Q: Which surface of the target, the protein with UniProt accession Q56419, does this binder cover?

A: It covers a helical region near the N-terminus and several adjoining loops from later in the chain, a surface that mixes hydrophobic and charged side chains.

Q: The target sequence is: MEGRTLEEVQEEVFKRHGVLVPKKELEDLAKALEEAGLLLTEKVEARLKEEEEKLKRERPMRLAGLSYPEGEREARAFLEAFRASYPGEGEEARVLLMPHLEPSRVPEVYGAALAALEKTPPPERIYLVGVAHRPLKEKAAALPVPFQTPFGPALPDLPALQALDALLPFELFNTPLAFREEHSLELPLFFLKGRFPEARVLPLLVARRSPELGEALKVVLRDFPGLLVLAVDLSHVGPRFGDTPLTRTLAEEARRRDLGFLERLAEGEPEAALAFLGANPTRIDGVEVVASLLPLLRERKGKVLAHRLDLEAPTLSAVGAGTLVL

The starting design, a helical minibinder of 104 residues, is: SMEEKIRELAEKLAKLAQELAELAAQGEDPEELEKELEEFVRVVLELYELTKEMNNPEAEYWLEMTIELVWEFLDAFRKGNVEDAVELLMYIAEAAEMLAEALS

Folding the sequences together gives this model.
């Protein structure tokens, strides 16, 4: 394990991936840590404890003024602009797959989701399933509190959440801090709450595939019908994700892979969609969610409404986003 | 084996992430912090090159999370957000521990 120096590893990584961490940055980082000193860790821990206590009561907006407008009037205009960016018609969804990527990067993909919601009868509740971007103690988690939005609070469906918790072999309400900055819930919720202001929400995160979650949700949805939303991104390619710099060929392959995955889901064949990905080293963000929710996706046919592979020029990387109704 | 190499790197990364937070808290010599950061980055880059060598879905999940957290960590420092960077070291340590456990 001690065969290569930092300089040797850095040189090889730069040649293969175009990634560099300059030594000057390490010097600056060391000085910043030293100058911050003893109280920094205690200050961070105290802040996290305080925020965890707040999250037991409500989840505040973190992205207002950054990813979407803070004011309600501006937020409604924002929704309409996104709808307009997708000129097509939607279809009714019992299950909606939509992205959680920054909305301004893929406006027509979010617009397609809004088009689907226009065709969808207002649900009593929304099962919003995102992807955990922080460690969870368990394979999945929920936070049973109001999520603030510019359209007012999205209220939790406590009876449905409690029924779900009772069916799982682990405690569902296990990692409140993982929700603090979780954009995979906040960004889709903005669009969902704007269209369905009366719907209650089950805010769920998946970290690792949990067949137990899918079986439990199948039972809960029978007693507590609602809209199931998979808030997932697709292909992750390029150096930001441990891959070589993006080329036109790699981008075309990623696009084909995303569409092949979505088309198989649209045929009601989620196992085939997963098998299509095979041992591909490129990650699709939605794999853990789809693999957890197989019982809810089988034999549901539908349509791919939109797709974009969003190019990140500074990182020579890309992230795929799609809208699928089932 | 490749999985054993990844497991050993993950264990080392988890310890380095925790040690970096502790050394900063103790006001250690800047030269020692720099050496720890160099080793941290070396280990991250070794793991980064091995991202495609995995055929264990749970380990692949934790490796991807670790890499993403490291990029967030570097970005936080580049923007002067030192508190966020320390918080991210705590998450990196946890993710790296989970990666090592997945390969045990």
């Amino acid at each position: 394990m001690e065969g290569r120096t930092l300089e040797e590893v850095q040189e090889e990584v730069f040649k293969r991936h175009g990634v560099l961490v300059p030594k000057k940055e390490l010097e600056d980082l060391a000085k910043a840590l030293e100058e911050a000193g003893l109280l920094l860790t205690e200050k961070v821990e105290a802040r996290l404890k305080e925020e965890e206590e707040k999250l037991k009561r409500e989840r505040p907006m973190r992205l207002a003024g950054l990813s979407y407008p803070e004011g309600e009037r501006e937020a409604r205009a924002f929704l309409e602009a996104f709808r307009a960016s997708y000129p097509g018609e939607g279809e009714e969804a019992r299950v909606l797959l939509m992205p959680h990527l920054e909305p301004s990067r893929v406006p027509e993909v979010y617009g397609a989701a809004l088009a689907a919601l226009e065709k969808t009868p207002p649900p009593e509740r929304i099962y919003l399933v995102g992807v955990a971007h922080r460690p969870l103690k368990e394979k999945a988690a929920a936070l049973p509190v109001p999520f603030q939005t510019p359209f007012g609070p999205a209220l939790p469906d406590l009876p449905a959440l409690q029924a779900l918790d009772a069916l799982l072999p682990f405690e569902l309400f296990n990692t409140p801090l993982a929700f603090r900055e979780e954009h995979s819930l906040e960004l889709p919720l903005f669009f969902l709450k704007g269209r369905f202001p009366e719907a209650r929400v089950l805010p769920l995160l998946v970290a690792r595939r949990s067949p137990e979650l899918g079986e439990a949700l199948k039972v809960v949805l029978r007693d507590f019908p609602g809209l199931l939303v998979l808030a997932v991104d697709l292909s992750h390619v390029g150096p930001r994700f441990g891959d070589t710099p993006l080329t036109r060929t790699l981008a075309e392959e990623a696009r084909r892979r995303d569409l092949g995955f979505l088309e198989r889901l649209a045929e009601g064949e989620p196992e085939a969609a997963l098998a299509f990905l095979g041992a591909n080293p490129t990650r699709i963000d939605g794999v853990e969610v789809v693999a957890s929710l197989l019982p809810l996706l089988r034999e549901r046919k539908g349509k791919v409404l939109a797709h974009r592979l969003d190019l990140e020029a500074p990182t020579l990387s890309a992230v795929g986003a799609g809208t699928l109704v089932l | 084996s490749m999985e054993e190499k990844i497991r050993e790197l993950a264990e080392k990364l988890a310890k380095l992430a925790q040690e970096l937070a502790e050394l900063a808290a103790q006001g250690e010599d800047p030269e020692e912090l720099e050496k720890e950061l160099e080793e941290f980055v070396r280990v991250v880059l070794e793991l980064y090159e091995l991202t495609k060598e995995m055929n264990n879905p749970e380990a692949e999940y934790w490796l991807e999370m670790t890499i993403e957290l490291v990029w967030e960590f570097l970005d936080a420092f580049r923007k002067g957000n030192v508190e966020d960077a320390v918080e991210l070291l705590m998450y990196i340590a946890e993710a790296a521990e989970m990666l090592a456990e997945a390969l045990s």

What kind of evidence is there?

A: The structures and binding effects are all computed predictions, and none is an experimental result. Each round makes replacements in the binder, starting from the best design so far, and is judged against that design.

Q: What is the verdict on Leu45→Ile in round one?

A: Probably detrimental, by prediction, so leucine stays. On the binder's second helix, Leu45 rests against target Val9, Gln10 and Val13, whereas isoleucine reaches only Val13. Branching closer to the backbone may make it a poorer fit for this patch.

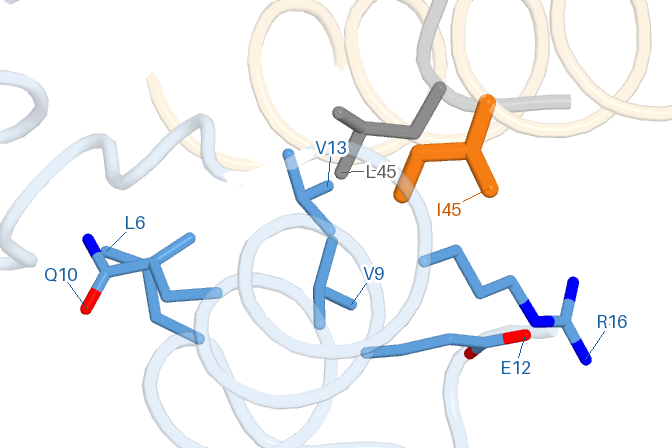
Leu45→Ile is shown near target Val9, Gln10 and Val13, with the old side chain gray, the new one orange and target residues blue. Dashes in these pictures mark polar contacts in a single prediction; the text follows the consensus of the predictions, so the two can differ.

Q: Relative to the best design so far, is Glu46→Gln/Tyr48→Phe a tighter or a looser binder?

A: Looser, as modelled, and it is dropped. Both positions are on the second helix. Glu46 forms a salt bridge with target Arg4 and touches target Val9, while neutral glutamine meets only target Met1. Tyr48 spans target Val13, His17, Val19, Pro239 and Gly242, hydrogen bonding to the Pro239 backbone. Phenylalanine lacks the hydroxyl and keeps only His17 and Val19 of those partners. Either loss could explain the result.

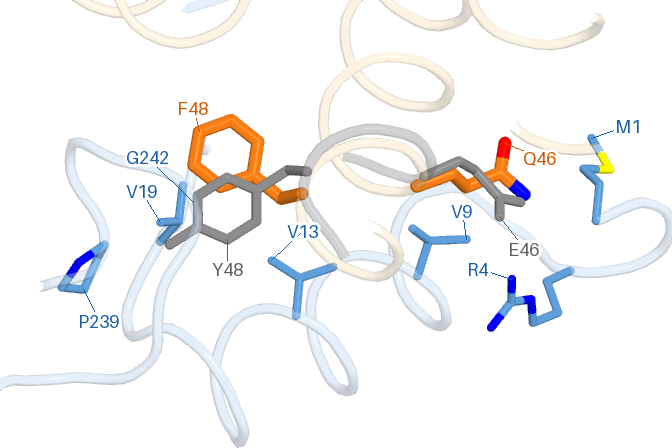
Glu46→Gln/Tyr48→Phe is shown with target Met1, Arg4, Val19 and Pro239.

Q: True or false: Glu36→Lys/Met98→Arg binds less tightly than the best design so far.

A: True, it is predicted to bind far less tightly, and neither replacement is kept. Position 36, on the second helix, has no stable target contact with either side chain. Met98, on the fourth, has none either, but arginine there hydrogen bonds to the backbone of target Leu136 and approaches target Arg208. Repulsion between the arginines may outweigh the new bond, though this round cannot separate the two replacements.

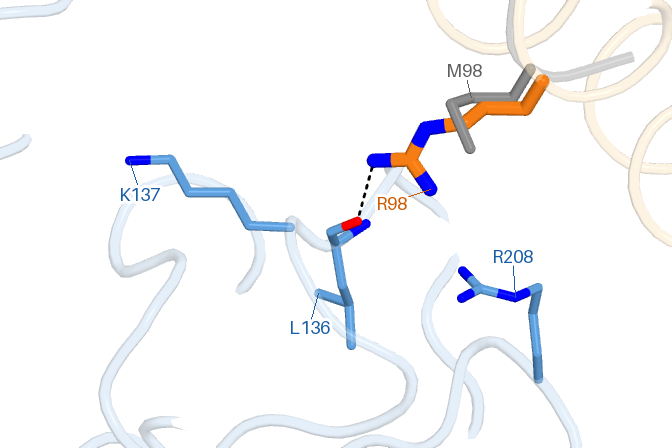
Met98→Arg is shown with target Leu136, Lys137 and Arg208.

Q: Would Leu33→Ile/Val41→Ile/Tyr61→Phe be a stronger or a weaker candidate?

A: Neither; it seems equivalent in the predictions, so the starting design stands. On the second helix, position 33 still meets target Ala30, Leu33 and Glu34, and position 41 still meets target Leu6, Val21 and Leu26. On the third, ring 61 stays against target Ala207 and Arg208. Similar side chains apparently do similar work here.

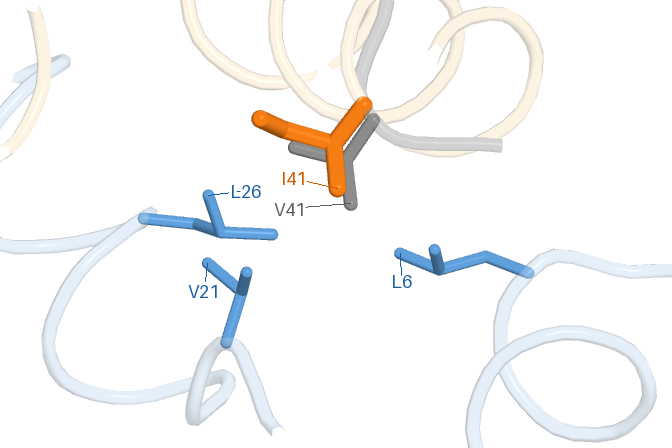
Val41→Ile is shown with target Leu6, Val21 and Leu26.

Q: Is the binder improved by Ala25→Gly?

A: It appears so, with a slight predicted gain, and Gly25 is carried forward. Alanine, on the first helix, leans on target Leu38. Glycine instead makes a hydrogen bond from backbone to backbone with target Leu39. Removing the methyl group may let the main chain settle against this target loop.

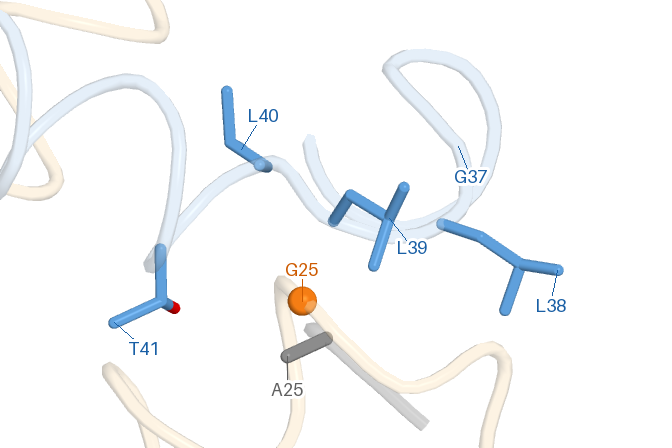
Ala25→Gly is shown beside target Gly37, Leu38 and Leu39.

Q: What is the verdict on Leu33→Val/Glu83→Ser/Val86→Glu?

A: Strongly detrimental in the model, so all are discarded. The shorter Val33 keeps target Ala30 but loses target Glu34. On the fourth helix, Ser83 gives up a contact with target Val44 and trades a salt bridge to target Arg47 for a backbone hydrogen bond. Glu86 puts a charge against target Leu40 and Val44, which probably suit valine better. The binder also shifts on the target, and no single replacement can take the blame.

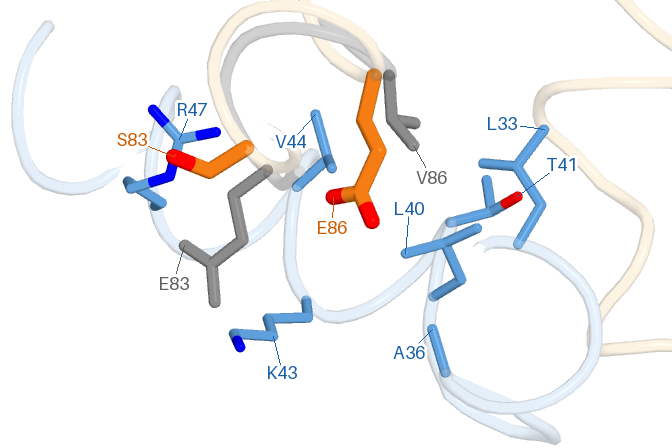
Glu83→Ser/Val86→Glu is shown with target Leu40, Val44 and Arg47.

Q: Compared with the best design so far, is Met54→Lys tighter or looser?

A: Much looser, by prediction, and it is set aside. Position 54 lies in the loop after the second helix, where neither side chain holds on to the target. Elsewhere, Gly25 exchanges its bond to target Leu39 for one to target Leu38, and binder Glu38 and Val41 lose target Leu6. Contacts at position 54 itself do not explain the drop.

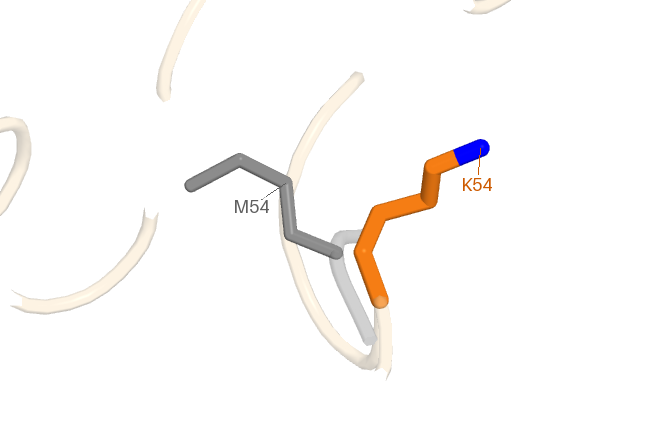
Met54→Lys is shown with no target residue near enough to draw.

Q: True or false: Glu28→Ser/Lys52→Arg/Glu64→Gln binds less tightly than the best design so far.

A: False; it is predicted to bind more tightly, and all three join Gly25. In the loop after the first helix, Ser28 grazes target Glu34, where glutamate had no lasting contact. Arg52, in the next loop, preserves lysine's salt bridge to target Asp243, although it lies near the positive target Arg283. On the third helix, Gln64 loses glutamate's salt bridge to that arginine. Removing a negative charge near target Glu34 might help, but the contacts do not clearly account for the gain.

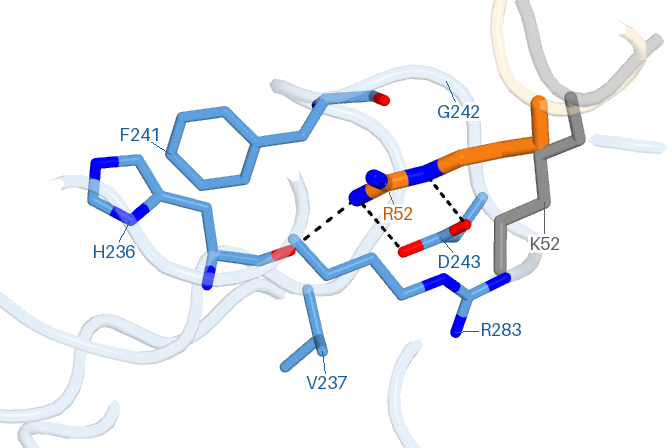
Lys52→Arg is shown with target Gly242, Asp243 and Arg283.

Q: Would Gly25→Tyr/Leu45→Tyr/Glu60→Asn make a stronger or a weaker candidate?

A: Weaker, the predictions suggest, so it is not adopted. Tyr25 touches target Leu38, Thr41 and Glu42, hydrogen bonding to the last, but the backbone bond to target Leu39 disappears. Tyr45 keeps leucine's partners, adds target Leu6 and Val21, and hydrogen bonds to target Gln10 and the Val21 backbone. Asn60, on the third helix, loses faint contacts with target Asn280 and Thr282. Binder Ala21 and Leu33 also lose contacts, so the bulky rings may gain theirs at the expense of the surrounding fit.

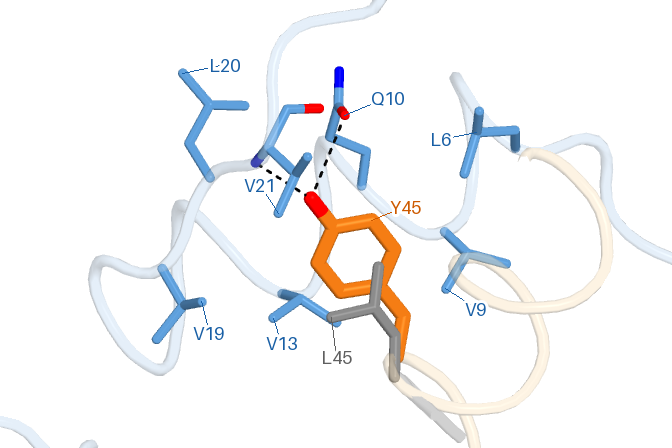
Leu45→Tyr is shown with target Leu6, Val9, Gln10, Val13 and Val21.

Q: Does Gln26→Asp/Ser104→Asp improve the binder?

A: It appears not; predicted binding hardly changes, and the pair is left out. Loop position 26 only brushes target Leu38 before and after, and position 104, at the binder's end, finds no steady partner. The added charges seem to have little to act on.

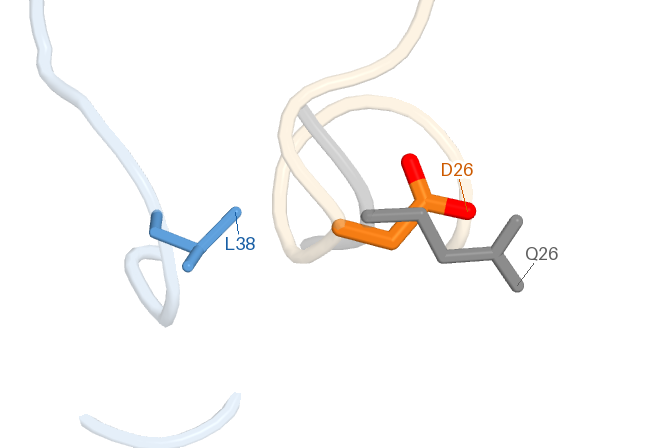
Gln26→Asp is shown beside target Leu38.

Q: And the verdict on Val41→Ile/Met54→Lys/Leu74→Met?

A: Detrimental, as computed, so the best design so far stands. Ile41 retains target Val21 but exchanges target Leu6 and Leu26 for His17, while Lys54 just grazes target Met1. On the third helix, Leu74 scarcely reaches target Val21, whereas methionine lies against target Val21, Glu25 and Leu29. The binder moves and Gly25 loses its backbone bond, which may cost more than the new packing returns.

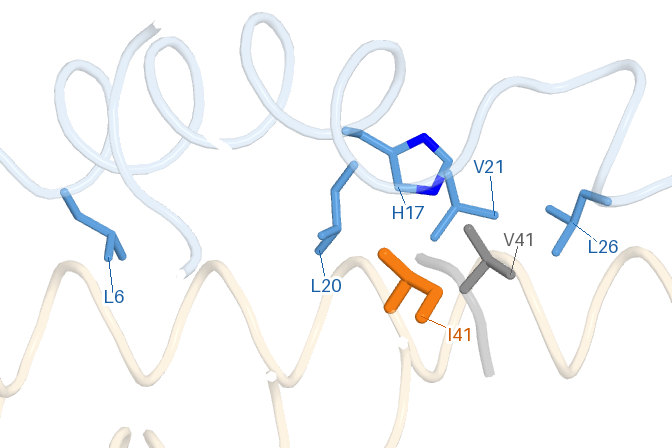
Val41→Ile is shown with target Leu6, His17, Val21 and Leu26.

Q: Is Met54→Lys/Leu74→Met tighter or looser than the best design so far?

A: Neither; predicted affinity is about the same, and it is not kept. Lys54 has no stable partner, and Met74 extends to target Val21, Glu25, Leu26 and Leu29. The binder again moves and loses the Gly25 bond, so that alone cannot explain the previous round. The difference is Ile41, which seems unfavorable in this combination, perhaps because it crowds the patch that Met74 enters.

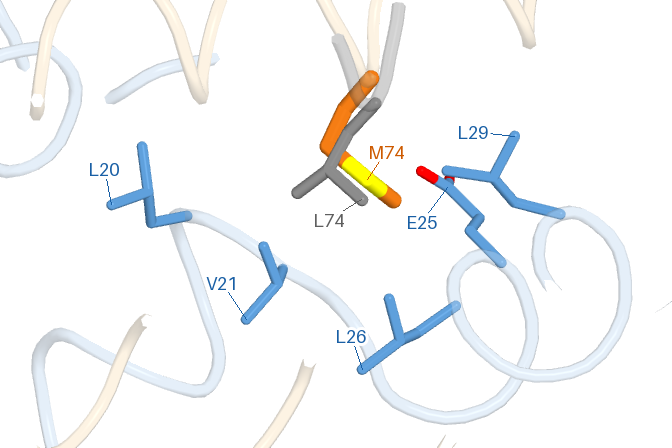
Leu74→Met is shown with target Val21, Glu25, Leu26 and Leu29.

Q: True or false: Glu36→Lys/Val41→Ile binds less tightly than the best design so far.

A: False; modelled binding is roughly equal, and nothing is carried forward. Position 36 still lacks a lasting contact, and Ile41 keeps valine's partners, target Leu6, Val21 and Leu26. Since Lys36 is tolerated here, Arg98 becomes the likelier cause of the loss in round three, although the surrounding sequences differ.

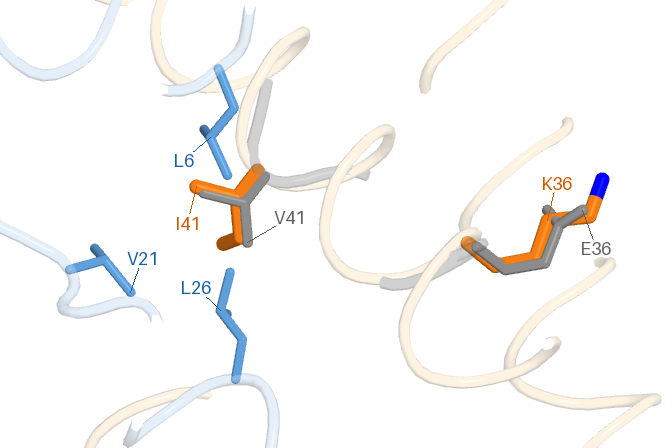
Glu36→Lys/Val41→Ile is shown with target Leu6, Val21 and Leu26.

Q: Would Glu34→Lys/Val44→Phe/Met54→Lys/Asp84→Lys be a stronger or a weaker candidate?

A: Slightly stronger, it seems from the predictions, and all four are kept. On the second helix, Lys34 turns a close approach of like charges into a salt bridge with target Glu27. On the fourth, Lys84 swaps aspartate's bridge to target Arg47 for one to target Glu181, though it nears target Arg134 and Arg180. Position 44, on the second helix, and loop position 54 have no steady target contact before or after. The charge reversal at 34 is a plausible contributor, but it is not isolated. Lys54, so costly alone, apparently depends on its context.

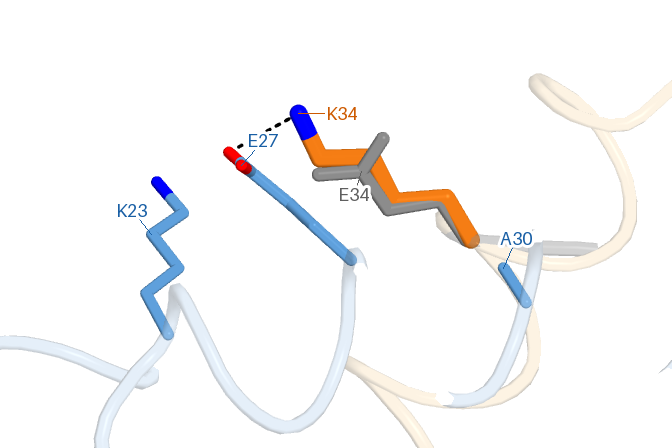
Glu34→Lys is shown with target Lys23, Glu27 and Ala30.

Q: Which design is best overall?

A: The one carrying Ala25→Gly/Glu28→Ser/Glu34→Lys/Val44→Phe/Lys52→Arg/Met54→Lys/Glu64→Gln/Asp84→Lys. It is predicted to bind far better than the start, and its interface is modelled with confidence.

Its sequence is: SMEEKIRELAEKLAKLAQELAELAGQGSDPEELKKELEEFVRVFLELYELTREKNNPEAEYWLQMTIELVWEFLDAFRKGNVEKAVELLMYIAEAAEMLAEALS

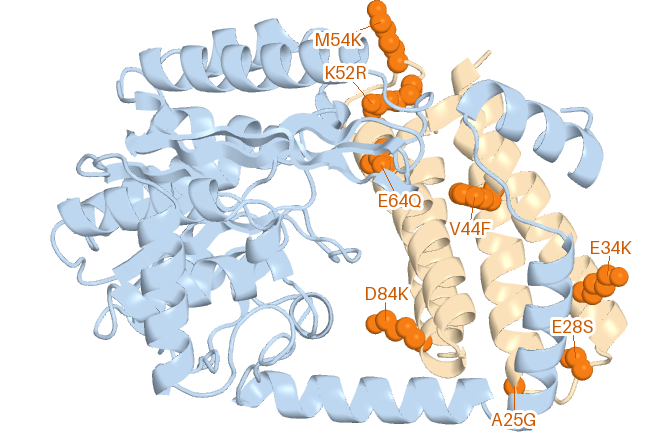
The whole complex is shown with the target pale blue, the binder pale orange and side chains that differ from the start as orange spheres.

Q: What does this target want from a binder?

A: The predictions favor moderately sized hydrophobic side chains against the target's helices: binder Leu33, Leu37, Val41 and Leu45, plus Val86 facing target Leu40 and Val44. Binder aromatics Tyr48, Tyr61, Trp62, Trp71 and Tyr91 cover the target's loops. Glycine is slightly preferred at binder position 25, the only gain traced to a single replacement.

Around that packing, the favored design pairs opposite charges: Lys34 with target Glu27, Glu46 with target Arg4, Arg52 with target Asp243, and Glu83 with target Arg47.

In the binder, the predictions lean against isoleucine at 45. They also disfavor combinations that put tyrosines at 25 and 45, bring arginine at 98 near target Arg208, charge position 86 while shortening 33 and 83, or remove both the Glu46 charge and the Tyr48 hydroxyl. Extra contacts at one position are no guarantee of better predicted binding when the neighboring fit is disturbed.